# Designing a nanobody against a PaaI family thioesterase

The target is a PaaI family thioesterase from Sphingomonas lacunae: MPPYARGLDVAIDGEMDGRAVLIMPWSKKVMGRPGFFHGGAITGLLELAGLVLLRDRLALEDPTARFKPINVTTSFMRGAVERDCRAVAQVERLGRNLANISAIAWQDSPDKPIASAQLAYRIRRGG

The starting nanobody, numbered sequentially along its chain, is: QVQLQESGGGLVQAGGSLRLSCAASGIESLFNILAWYRQTPGKQRERIAIIGLFKIIDYVDSVKGRFTISRDDAKNTMYLQMNSLIPEDTAVYYCNLFDFIYYDSEEFWGRGTQVTVSS

The two are predicted to dock like this:
């Protein structure tokens, strides 16, 4: 049982331009300073959005493909208060061995994000 | 531990329909990819339909337009609606699940259910 997935309670809830929107509810498990999400939880949400998108994009070709993060750059723009957080990712580049994905997270509107991420993954295909 | 149980197989006349179900239990992650495979004696197991995490669905050409894969995540159950069956669809049908947790994935298989299409 992976503790990471249990700790965030993230689910798919909605879509944006055909891309899955993830939701992470508030709970004490994700608290940073009082009244706010821990920055690590927000980064985790952004990474999960990228992983869901990338896994689906590769499912037809090779569902056994593995991903390793090369780089994760997160910019925090606003504090995330005690409400649900949402995130969506977009593929910027998907090559044979490398993927570049961007993600944004928000509470009120995607036009007012709480954080964004640039994600780079190495892809190792099955075989 | 994840376990998969197929049901809905059986004997049906050509032109008929069957609906296969795959009930999953023991899933730890909310993010999994599901597929149906089939195998006839003496041949390799072939993936015939796949359903991803969000809106990704694909089929092999031999079943397109006749088979429909779907999933009900609230019940942890995948379905395969099989219409316009022909004798060539006779096979053991297997449920397949890839459960992924962060950067890793684990593959699970059901025991299979026999579908026999008589002419």

All structures and binding effects here are predicted by computation rather than measured.

## 1. What does G52S/F54L/I56E do to the starting design?

Predicted binding is stronger, making this the best design so far. In CDR2, Ser52 gains a hydrogen bond to target Asp56, which glycine only grazed. Leu54 keeps phenylalanine's contact with target Ala20 but loses Ile12, Glu15 and Arg19, while binder Leu30 settles against target Val10, Ile12 and Val52. Glu56 still touches target Leu60 but brings a like charge near Asp56, so the gain may come despite it.

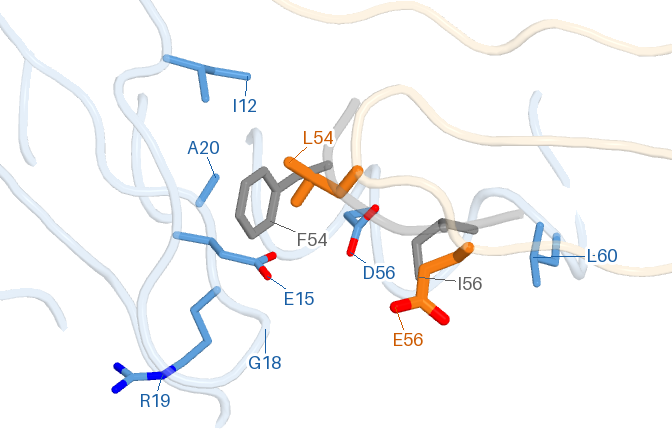
F54L and I56E near target Ile12, Ala20, Asp56 and Leu60, with old side chains gray, new ones orange and target residues blue. Each close-up shows one of several predicted models, with close polar atoms joined by dashes; the text counts only contacts that most of the models share.

## 2. How does L30V/F31M/I57Y/Y102T fare?

The modelled interface deteriorates sharply, and the variant is dropped. The nanobody shifts: in CDR1, Val30 loses leucine's hydrophobic contacts, and Met31 leaves target Val52, Arg55 and Asp56 for Val10 and Ala11. In CDR3, Thr102 keeps only target Pro2, losing Tyr4, Ala5, Leu48 and Arg55. Binder position 57 hardly reaches the target either way. Lost packing is a likely cause, though no single mutation can be blamed.

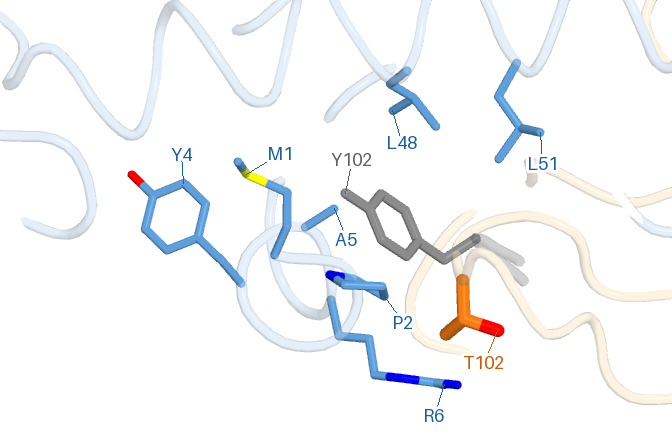
Y102T beside target Pro2, Tyr4, Ala5 and Leu48.

## 3. What happens with F31M/D58N/F98S/Y102Q?

Predicted binding is much weaker, so these mutations are discarded. Met31 holds target Val52 and Arg55 but not Asp56, Ser98 loses target Pro63 and Thr64, and Gln102 retains only target Pro2. Asn58 sits more closely against target Leu60, and binder Asp104 forms a salt bridge with target Arg66, but these gains apparently cannot replace the aromatic rings.

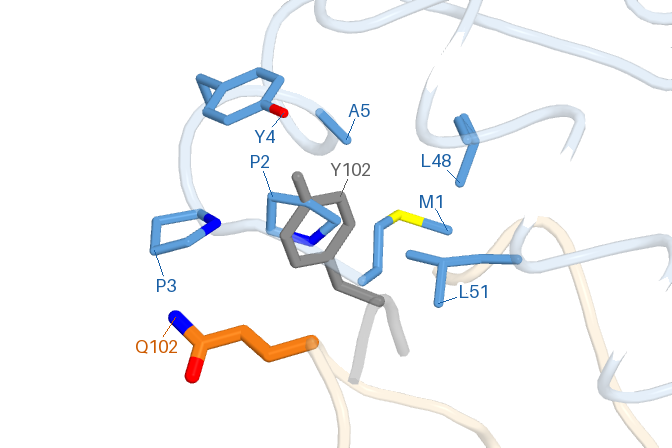
Y102Q beside target Pro2, Tyr4, Ala5 and Leu48.

## 4. What is the effect of E56A/F98S/I101F?

Predicted binding is about the same, and the best design so far stays. Ala56 removes the like charge near target Asp56 while still touching Leu60. Ser98 again loses target Pro63 and Thr64, and Phe101 meets target Arg6 where isoleucine met Met1. Gains and losses may cancel.

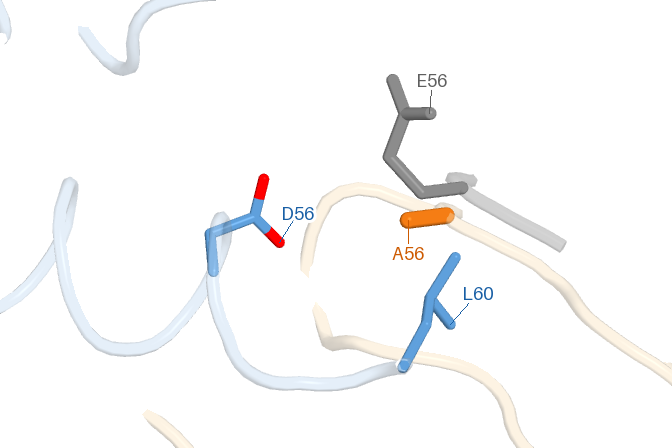
E56A beside target Asp56 and Leu60.

## 5. Where does E28T/F98L/I101L/D104E lead?

The modelled interface improves, and this becomes the best design so far. Leu98 keeps target Pro63 but releases Thr64, and binder Ile50 now also rests on that proline. Leu101 loses target Met1, position 28 has no lasting contact before or after, and position 104 still only brushes target Arg55. These contacts do not clearly explain the gain.

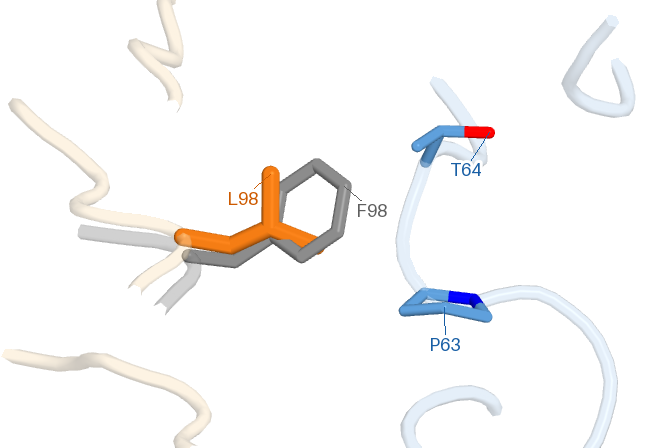
F98L beside target Pro63 and Thr64.

## 6. What does E56Q do on its own?

Predicted binding is stronger, and the mutation is carried forward. Like glutamate, Gln56 lies against target Leu60, but it also hydrogen-bonds to the side chain and backbone of target Asp56. A neutral amide can donate hydrogen bonds where a carboxylate would be repelled, which probably explains the gain.

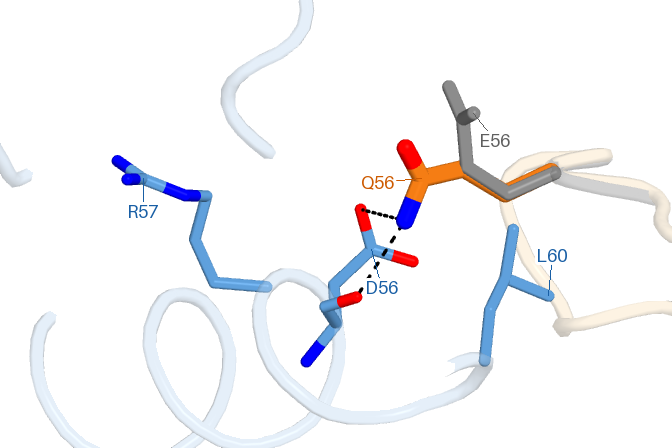
E56Q beside target Asp56, Arg57 and Leu60.

## 7. How does the interface respond to L54Y?

The modelled interface deteriorates greatly, so leucine stays. Tyr54 keeps target Ala20 and Asp56 and adds Ile12, so the contacts alone do not account for the result. The rigid ring and its polar hydroxyl may fit this site less comfortably than leucine does.

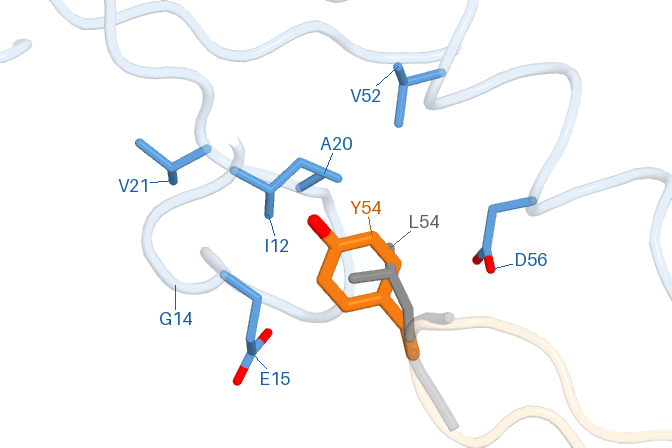
L54Y among target Ile12, Glu15, Ala20 and Asp56.

## 8. Does D99S make a difference?

Predicted binding is essentially unchanged, and the mutation is not adopted. Neither aspartate nor serine makes lasting contact with the target from this CDR3 position, which may be why removing the charge matters little.

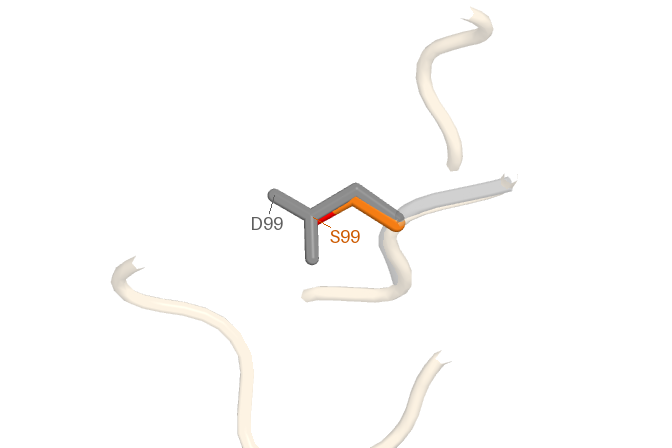
D99S, with no target residue near enough to be drawn.

## 9. What comes of I33A?

Predicted binding is weaker, and isoleucine is retained. In CDR1, Ile33 lies against target Ala59 and Pro63, whereas alanine only skims Ala59. Contacts appear elsewhere, including a hydrogen bond from framework Arg47 to the backbone of target Leu60, but they seem not to make up for the missing hydrophobic bulk.

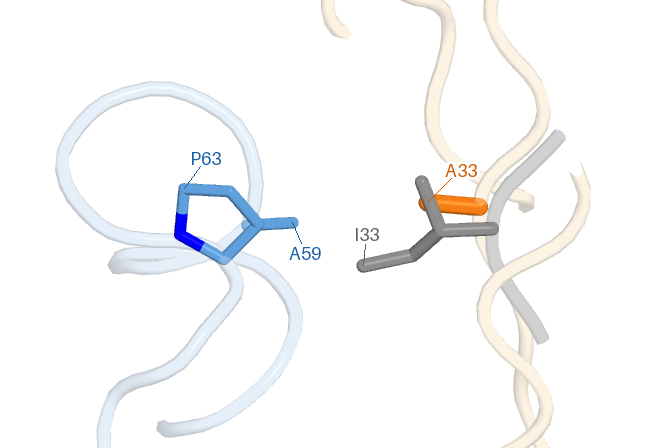
I33A beside target Ala59 and Pro63.

## 10. How does F100L compare?

The modelled interface deteriorates, so phenylalanine remains. Both side chains rest on target Arg55, and binder Tyr102 even gains target Pro2 and Leu51, so lost contacts are not the explanation. An aromatic face can interact with arginine's positive charge in a way leucine cannot, which may be the difference.

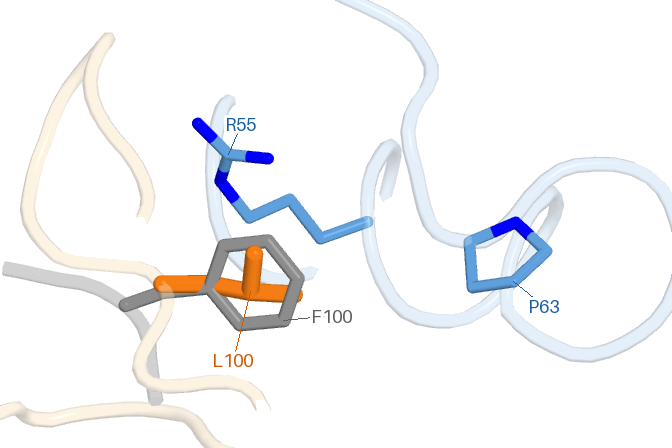
F100L beside target Arg55 and Pro63.

## 11. What does Y102T do by itself?

Predicted binding is weaker, and tyrosine is kept. In the best design so far, Tyr102 nestles against target Met1, Ala5, Arg6 and Leu48 and hydrogen-bonds to the backbone of Arg6. Threonine preserves only the bond from its own backbone to target Arg55, and is probably too short to reach the rest.

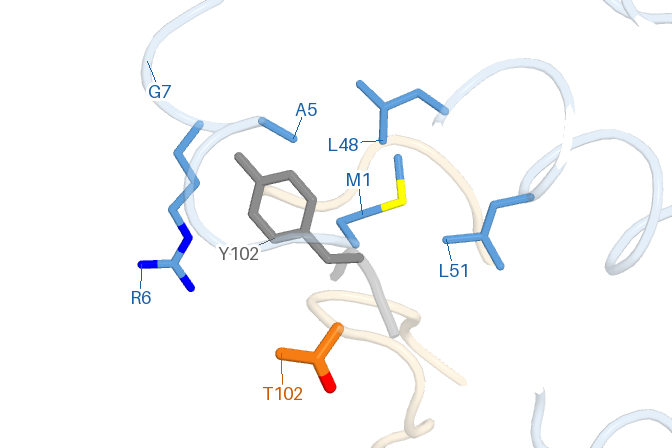
Y102T beside target Met1, Ala5, Arg6 and Leu48.

## 12. What follows from I50F?

The modelled interface deteriorates, and the mutation is set aside. Phe50 touches target Leu60 in place of Pro63, and binder Ile33 loses that proline too. Although binder Leu54 gains target Ile12, the larger ring appears to disturb the aliphatic packing around Pro63.

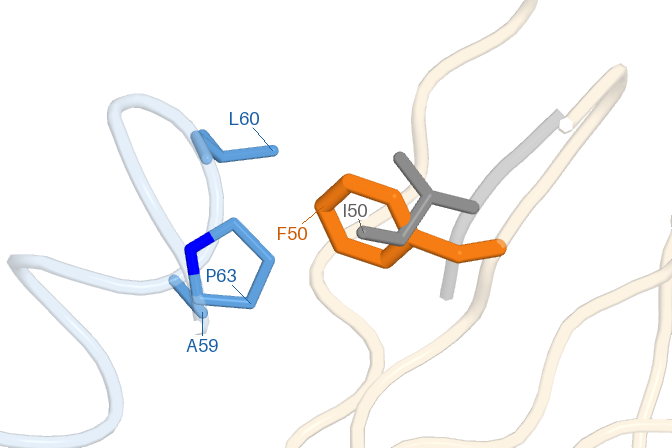
I50F beside target Ala59, Leu60 and Pro63.

## 13. How do I33A/Q56L/F100L/Y102T behave together?

Predicted binding is weaker, and none is kept. Ala33 loses target Pro63, Thr102 loses tyrosine's side-chain contacts, and Leu56 gives up both target Leu60 and the hydrogen bonds to Asp56. Leu100 touches target Arg55 and Asp56. The nanobody shifts, with its Phe31 replacing Leu30 on target Val10, Ala11 and Ile12. The effect of Q56L cannot be separated from the others, each unfavorable alone.

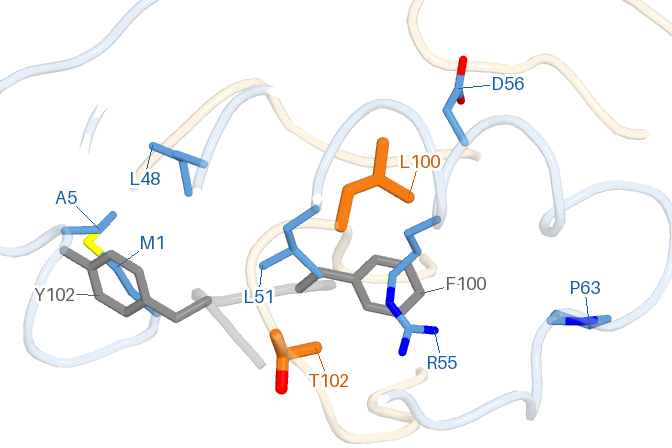
Y102T and F100L near target Met1, Leu48, Arg55 and Asp56.

## 14. What is the result of Y102S?

The modelled interface deteriorates, so Tyr102 stays. Like threonine, serine keeps its backbone bond to target Arg55 but loses Met1, Ala5, Arg6 and Leu48, although binder Leu101 gains a backbone hydrogen bond with target Met1. A hydroxyl seems insufficient without the ring's reach and surface.

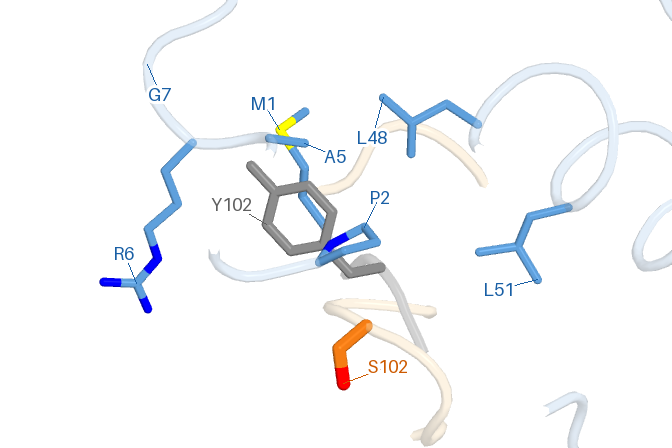
Y102S beside target Met1, Ala5, Arg6 and Leu48.

## 15. What does F100L/Y102T/S105G produce?

Predicted binding is far weaker, and the variant is not taken forward. Leu100 stays on target Arg55, Thr102 keeps only its backbone bond to that residue, and Gly105 grazes it where serine had no lasting contact. The nanobody shifts, again putting its Phe31 in place of Leu30. Losing both rings probably contributes, and glycine may loosen CDR3, but the contacts do not explain why this fares worse than variant 13.

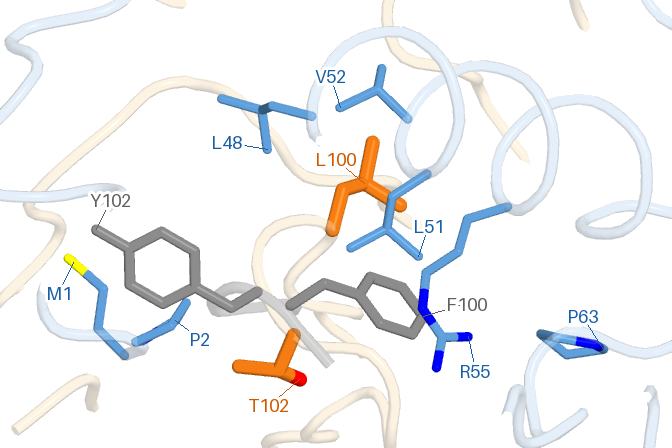
Y102T and F100L near target Met1, Leu48, Leu51 and Arg55.

## What does this target want from a binder?

The best design overall is variant 6, which carries E28T/G52S/F54L/I56Q/F98L/I101L/D104E and has much stronger predicted binding than the start, with a confidently modelled interface: QVQLQESGGGLVQAGGSLRLSCAASGITSLFNILAWYRQTPGKQRERIAIISLLKQIDYVDSVKGRFTISRDDAKNTMYLQMNSLIPEDTAVYYCNLLDFLYYESEEFWGRGTQVTVSS

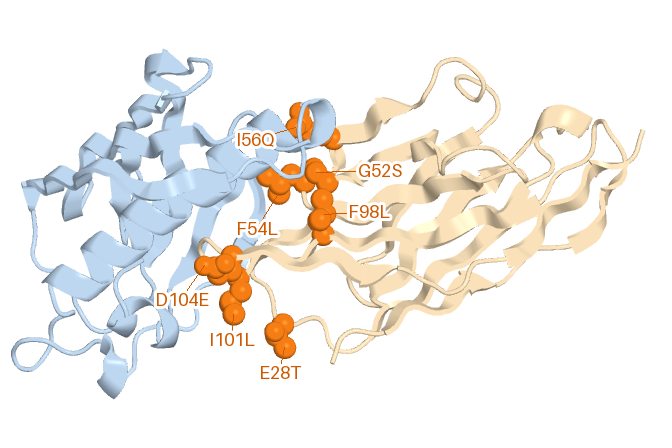
The final complex, with the target pale blue, the binder pale orange and side chains that differ from the start as orange spheres.

The predictions favor aromatic side chains in CDR3: Phe100 on target Arg55, and Tyr102 reaching target Met1, Ala5, Arg6 and Leu48. Binder Tyr103, never varied, lies against target Leu51, Phe67 and Pro69 and hydrogen-bonds to Glu47.

Around target Asp56, they favor neutral hydrogen-bond donors: Gln56 and, though never tested alone, Ser52. Aliphatic side chains suit the nearby hydrophobic surfaces, with binder Leu54 on target Ala20, and binder Ile33, Ile50 and Leu98 around target Pro63. Binder Leu30 and Phe31, changed only in combinations, cover the patch around target Val52.

The predictions argue against a negative charge at binder position 56, tyrosine at 54, phenylalanine at 50, and smaller side chains at 33, 100 or 102.